Engineering a nanobody against NirD

The target is NirD, the small subunit of a bacterial nitrite reductase. The binder is a nanobody (VHH) of 125 residues.

Target sequence: MADFMKVARTSDIPPGSGKTFEVGDKPIAVFNCDGTFYAIDDTCPHQGGPLGEGEVVGTVVTCPWHEWSYDVRSGVNTDDPTCKVSAYPVKVEGGDVLVAV

Starting binder: QLQLQESGPGLVKPSETLSLTCTVSGGSVSTWKYNWGWIRQPPGKGLEWIGHILHLEFTAYNPSLENRVTISVDTSKNQFSLKLSSVTAADTAVYYCARAPYSKRPRNLDNFDYRGQGTLVTVSS

Modelled complex:
């Protein structure tokens, strides 16, 4: 577990949305679900689509390429529990969103 | 300066495996920032997307070529490769290796920002 790194301000990620950030040497998707922030690997394991650009409904993101959906809290595909991406710890300090990858 | 160069046999017999390698210079195949892909142009036809690889592991292939295609990476040589099995005369084409930015769909051929010079592969007895 690496140290927490600031990736954004809370205002950079509107409620009900996600955004892709470079954290270390990889793309991480960070989501704002009603003021609670979650982070998962950005790359959809299906064909590499960017999950941070996907549509968010509640705590579920749908990949924009082929509409595979993931619970952003756990990284688990909503239709196939053997399909998942890694989820990462997130904390908010003074309006800063921090992720540990 | 980024450069992509295809290499491999120009003649392949029917039912055998077409095998090409793309050598990348001026950049790294290991970066998450780019997809590395293969496209081809059969004689008298348009460009056709074959497939791509991202993060050394996430592959996607054209459904029309489905189980015949493998794309892989050799990080020690900074290369990525195409294998197309069970070839027929329909697989005769100019083959190009290419790069697309992360998050751009490589199936949309306009998203490739660099490609190689191309190499003709003829499938013939």

Numbering is sequential along each chain rather than by an antibody scheme. The site on NirD consists mostly of loops, including D25, the stretch from D42 to P50, and P64 and W65. Its strands contribute T20, E22, K26 and P27, and a helix contributes E53.

In the starting binder, CDR1 meets target E22, K26 and P27 through W32. CDR2 lies along target T43, P45, Q47 and G48, while CDR3 reaches from target P27 and D42 across to W65 and H66. Each mutant is made from, and compared with, the current lead, which is at first the starting binder. All structures and binding effects here come from computation, not from experiment.

Mutant 1. The edit S103→R replaces a CDR3 serine that only grazes target P50, E53 and W65. It is classified by prediction as affinity-reducing. The arginine mutant cannot be placed on the target with confidence, so its contacts are unknown; the long, charged side chain may be hard to accommodate here. The starting binder remains the current lead.

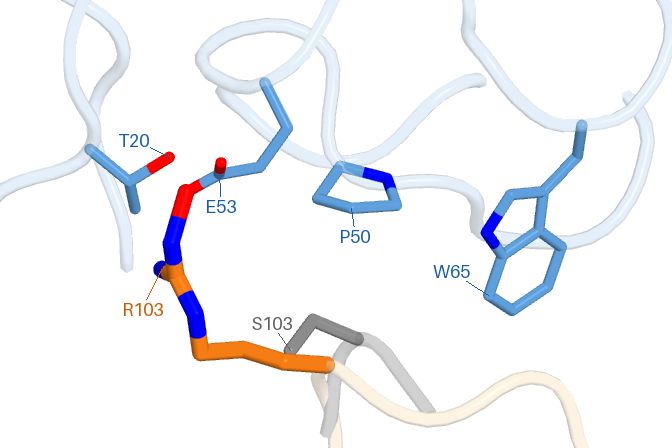
Binder edit S103→R, with the old side chain in gray, the new one in orange, and target T20, P50, E53 and W65 in blue. Each close-up shows one of several predicted models, with close polar atoms joined by dashes; the text counts only contacts that most of the models share.

Mutant 2. S103→N puts an amide in place of the same lightly touching serine. With this edit, the binder is predicted to hold the target about as firmly. N103 packs against target P50 and E53 and hydrogen-bonds to E53, but binder Y102 loses its packing with target P27 and its hydrogen bonds to D42 and T43. The gain and loss may cancel, and the edit is not kept.

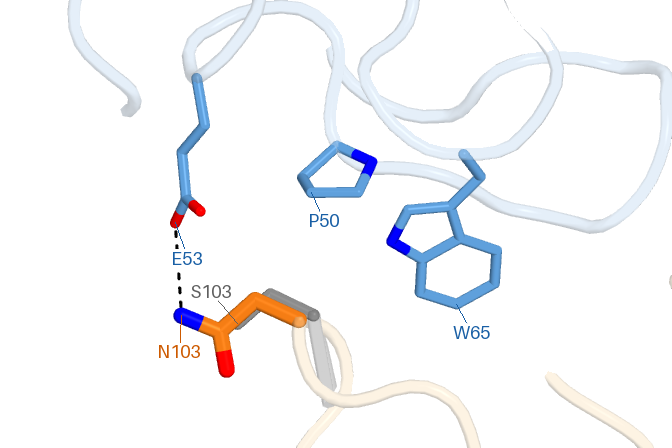
Binder edit S103→N beside target P50, E53 and W65.

Mutant 3. L54→T shortens a CDR2 side chain that rests against target G48. Swapped into the current lead, the change boosts predicted binding. T54 only brushes target Q47 and G48, but binder L56 and Y102 now pack against target T43, and binder F58 against target C44. Binder H55 gives up its hydrogen bond to target T43. The smaller residue may let its neighbors settle closer, and the edit is carried forward.

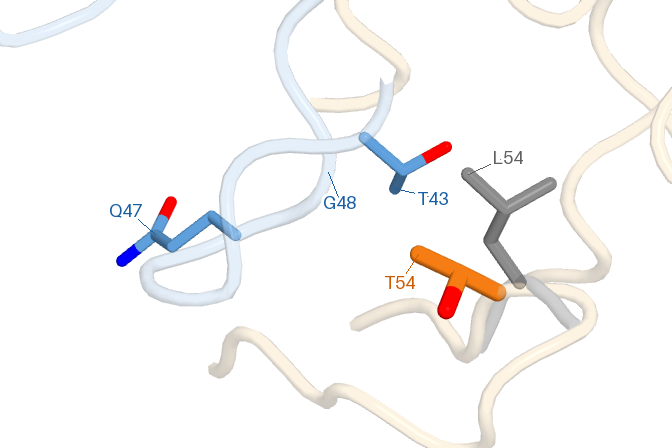
Binder edit L54→T with target T43, Q47 and G48.

Mutant 4. Y102→W enlarges a CDR3 residue that packs against target P27, D42, T43 and P50 and hydrogen-bonds to D42 and T43. The variant is expected to bind far less strongly. No reliable bound arrangement emerges. The indole lacks tyrosine's hydroxyl and may also be too broad for the space, so Y102 stays.

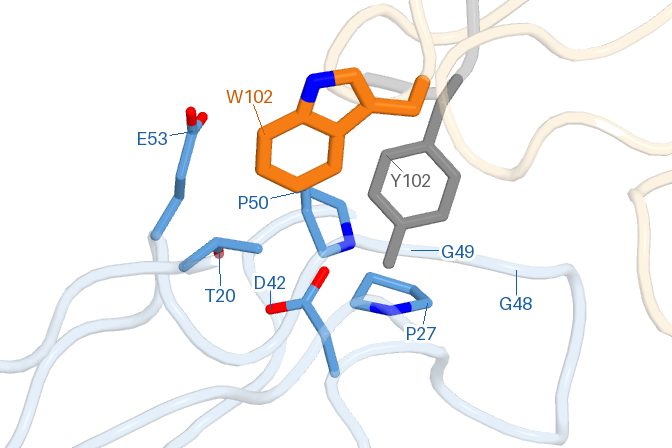
Binder edit Y102→W among target T20, P27, D42, G48, G49, P50 and E53.

Mutant 5. L109→P alters a CDR3 leucine that has no persistent contact with NirD. Its predicted classification is roughly affinity-neutral. Proline makes no lasting contact either, and the loop appears to tolerate its backbone constraint. The current lead is unchanged.

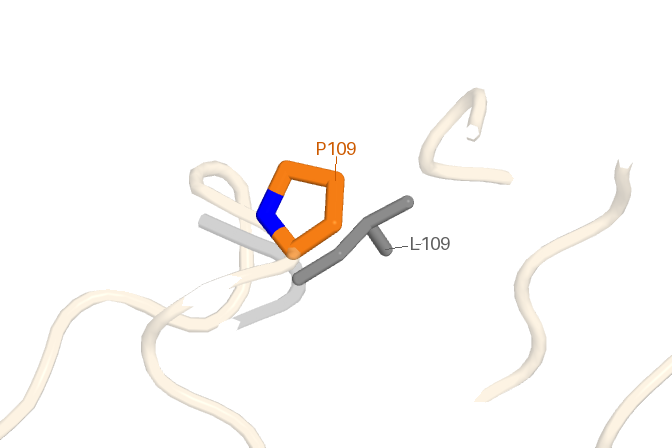
Binder edit L109→P, with no target residue near enough to draw.

Mutant 6. P106→L replaces the CDR3 proline that lies against target W65. With leucine, the modelled binder holds the target less firmly. L106 has no steady contact with NirD, although binder S103 now packs against target P50. Proline rings often stack well on aromatic side chains, and losing that fit, or the loop's stiffness, probably outweighs the gain. P106 is retained.

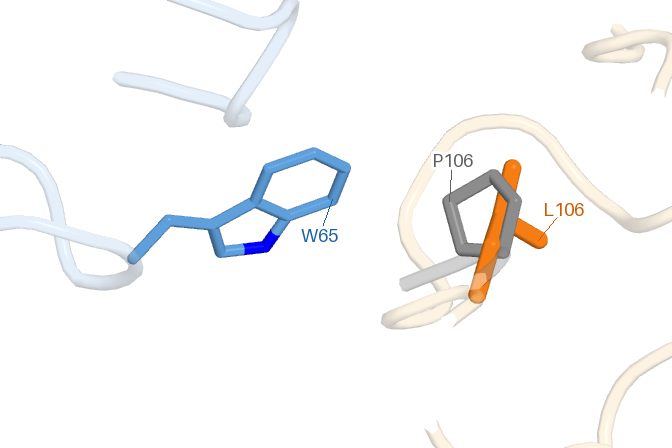
Binder edit P106→L next to target W65.

Mutant 7. Y102→R puts a positive charge in place of the tyrosine bonded to target D42 and T43. Introduced into the current lead, it severely impairs predicted binding. Arginine could in principle pair with the aspartate, but no trustworthy complex is obtained. A complementary charge seems a poor substitute for a rigid ring bearing a hydroxyl, and the edit is dropped.

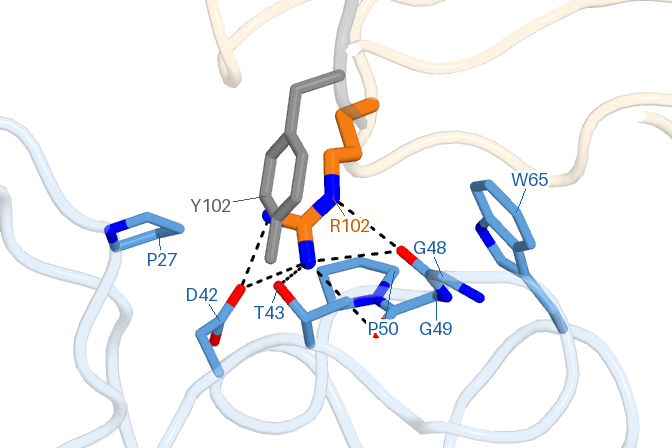
Binder edit Y102→R with target P27, D42, T43, G48, G49, P50 and W65.

Mutant 8. Y102→H substitutes a smaller polar ring for the tyrosine that sits against target P27, D42, T43 and P50. This variant is predicted to bind much less strongly, and its placement is uncertain. Histidine can form hydrogen bonds, but probably cannot reach as far as the tyrosine hydroxyl. The current lead stands.

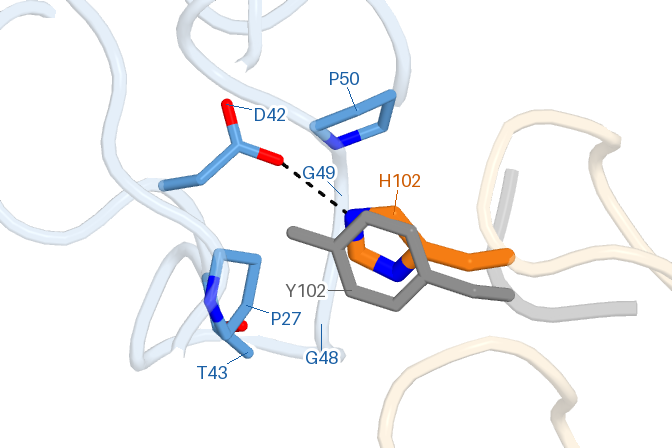
Binder edit Y102→H with target P27, D42, T43, G48, G49 and P50.

Mutant 9. H52→L changes the CDR2 histidine that hydrogen-bonds to the backbone of target Q47. The computed classification is strongly affinity-reducing, with no dependable binding geometry. A leucine side chain cannot make that bond, which suggests that the bond helps fix CDR2 against the target loop. H52 is kept.

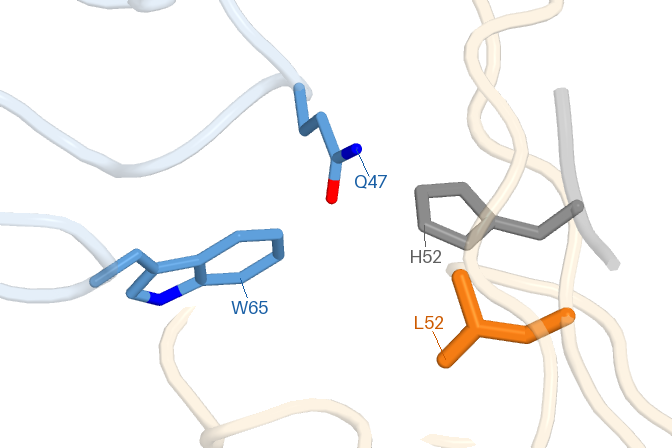
Binder edit H52→L near target Q47 and W65.

Mutant 10. S103→G removes the side chain that skims target P50, E53 and W65. With glycine, the binder is predicted to hold the target more firmly. G103 touches target P50 and W65 only lightly, so the contacts do not explain the gain. Glycine may allow a more relaxed backbone beside binder Y102. The edit joins L54→T in the current lead.

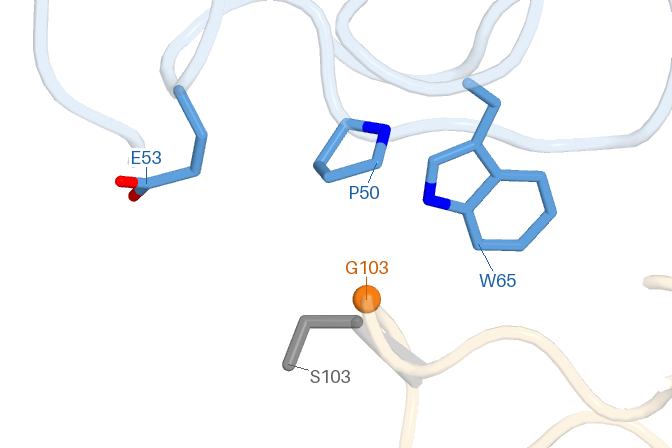
Binder edit S103→G beside target P50, E53 and W65.

Mutant 11. D110→G removes an acidic CDR3 side chain that has no steady partner on NirD. Placed in the current lead, the change leaves computed binding essentially unaltered. G110 also lacks a stable contact, so this charge seems to matter little to the interface. The edit is not adopted.

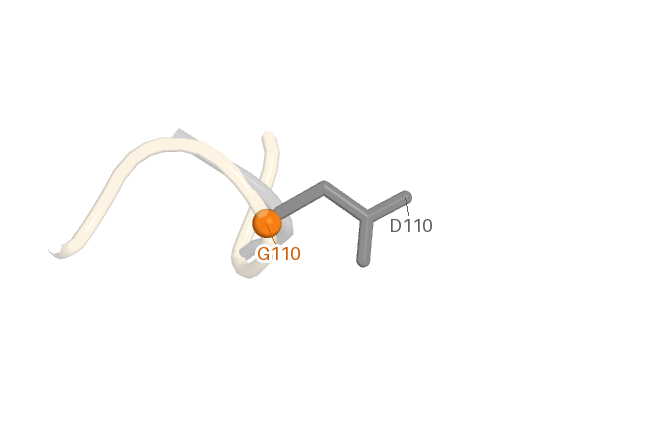
Binder edit D110→G, with no target residue close enough to show.

Mutant 12. F58→I exchanges a CDR2 ring lying on target T43, C44 and P45 for a branched aliphatic group. The variant is expected to bind more strongly. I58 keeps the contact with target P45, leaves T43 and C44, and picks up Q47. Its compact shape may suit this stretch of loop better than a flat ring does. This mutant becomes the current lead.

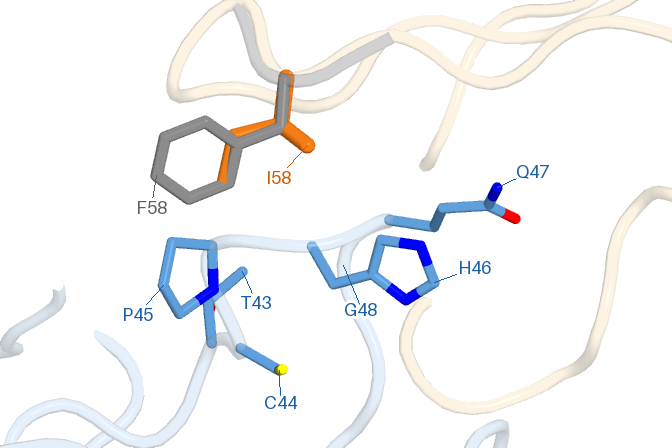
Binder edit F58→I along target T43, C44, P45, H46, Q47 and G48.

Mutant 13. Y102→F deletes only the hydroxyl of the tyrosine that hydrogen-bonds to target D42 and T43. Prediction classes it as strongly affinity-reducing. F102 still packs against target P27, D42, T43 and P50, but the hydrogen bonds are gone. Because the packing survives, the comparison points to the hydroxyl as a major contributor. The tyrosine is retained.

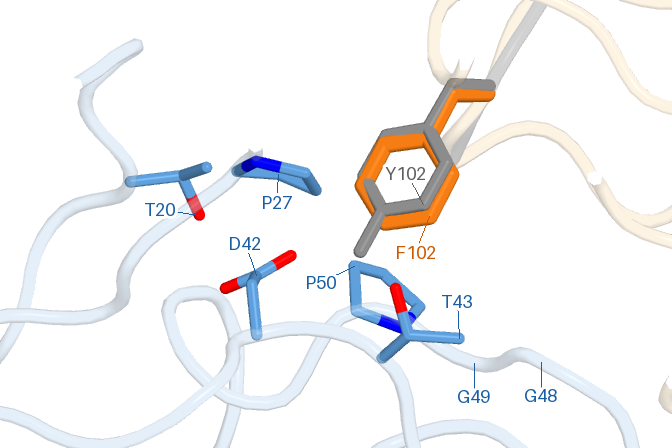
Binder edit Y102→F among target T20, P27, D42, T43, G48, G49 and P50.

Mutant 14. Y102→R is tried again, now in a binder carrying G103 and I58, where the tyrosine still bonds to target D42 and T43. Swapped into this lead, it greatly impairs modelled binding. Once more the complex cannot be modelled with confidence, so the intervening edits apparently do nothing to accommodate arginine. The edit is discarded.

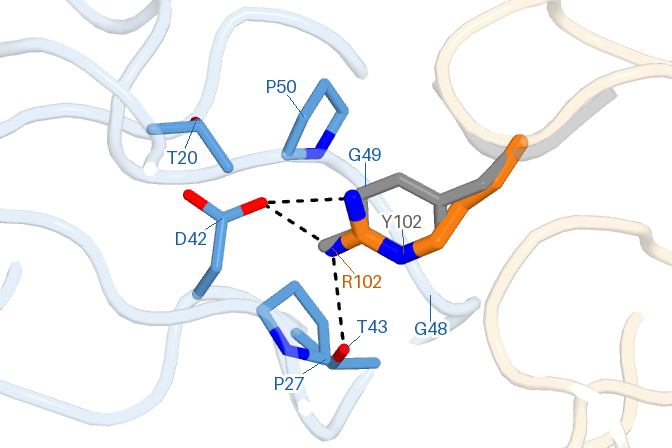
Binder edit Y102→R among target T20, P27, D42, T43, G48, G49 and P50.

Mutant 15. A60→G removes a CDR2 methyl group that presses on target Q47. With this edit, the binder is computed to hold the target more firmly. G60 has only a faint contact with that glutamine, and no new interaction accounts for the improvement. Slight crowding may be relieved, or the backbone may adjust more freely. The edit enters the current lead.

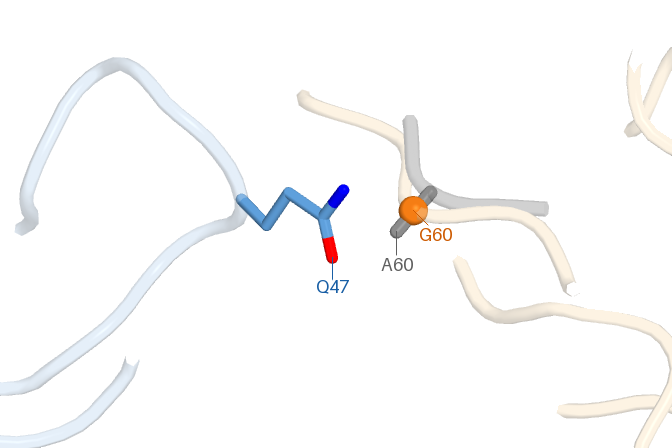
Binder edit A60→G next to target Q47.

Mutant 16. Y102→G removes the whole side chain that meets target P27, D42, T43 and P50. The variant is predicted to bind far less strongly. G102 merely grazes target G48 and W65, and binder H55 loses its packing against target T43. The tyrosine therefore seems to support neighboring contacts as well as its own, and it stays.

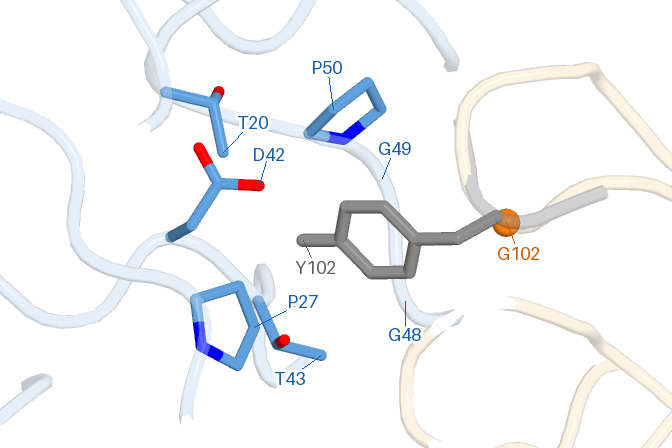
Binder edit Y102→G with target T20, P27, D42, T43, G48, G49 and P50.

Mutant 17. R107→N replaces a CDR3 arginine that makes no sustained contact with NirD. The predicted classification is approximately affinity-neutral. N107 finds no regular partner either, which probably explains the lack of effect. The current lead is unchanged.

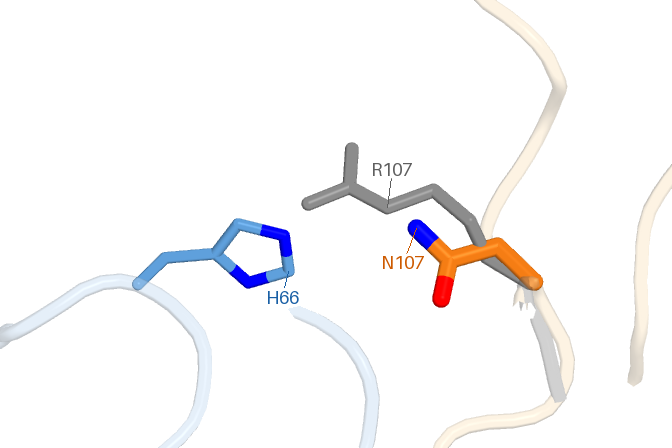
Binder edit R107→N near target H66.

Mutant 18. R105→P replaces a CDR3 arginine that lies against target W65 and hydrogen-bonds to the backbone of P64 and W65. With proline, the binder is expected to hold the target about as firmly. P105 keeps the packing but loses the hydrogen bonds. Either those bonds add little, or a stiffer loop makes up for them. The edit is not carried forward.

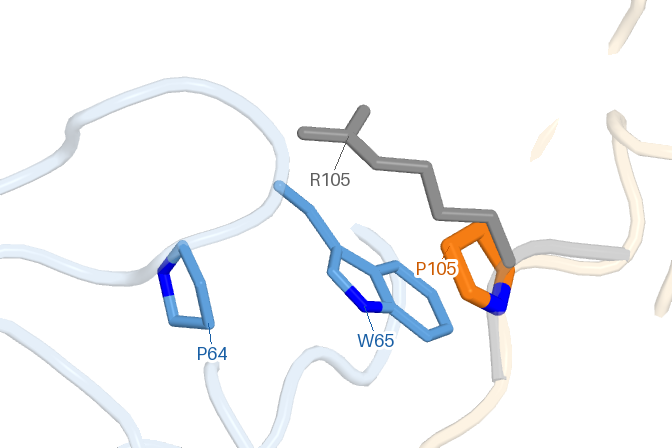
Binder edit R105→P beside target P64 and W65.

The best design overall is mutant 15, which carries L54→T/F58→I/A60→G/S103→G. It is predicted to bind far more strongly than the starting binder, and its interface is modelled with confidence.

Final binder: QLQLQESGPGLVKPSETLSLTCTVSGGSVSTWKYNWGWIRQPPGKGLEWIGHITHLEITGYNPSLENRVTISVDTSKNQFSLKLSSVTAADTAVYYCARAPYGKRPRNLDNFDYRGQGTLVTVSS

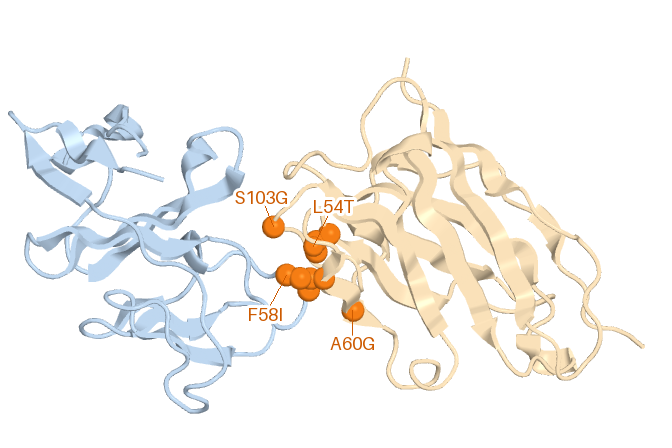
The final complex, with NirD in pale blue, the binder in pale orange, and the edited positions L54→T/F58→I/A60→G/S103→G as orange spheres.

Above all, the predictions favor a tyrosine at binder position 102, packed against target P27, D42, T43 and P50 and hydrogen-bonded to D42 and T43. They also favor histidine at binder 52, bonded to the backbone of target Q47, and proline at binder 106, lying on target W65. At binder 105, arginine and proline both pack against that tryptophan and serve about equally.

The rest of the modelled interface is untested by edits. Binder W32 lies on target E22, K26 and P27 and hydrogen-bonds to E22, which also forms a salt bridge with binder K33. Binder H55 and L56 cover target T43, with the histidine also reaching target P27.

Around these contacts, the predictions favor smaller binder side chains: threonine at 54, isoleucine at 58 against target P45 and Q47, and glycine at 60 and 103. The edits tried at binder 107, 109 and 110 make little difference. They disfavor arginine at 103, leucine at 52 or 106, and every replacement tried for Y102, even one that keeps the ring and loses only the hydroxyl.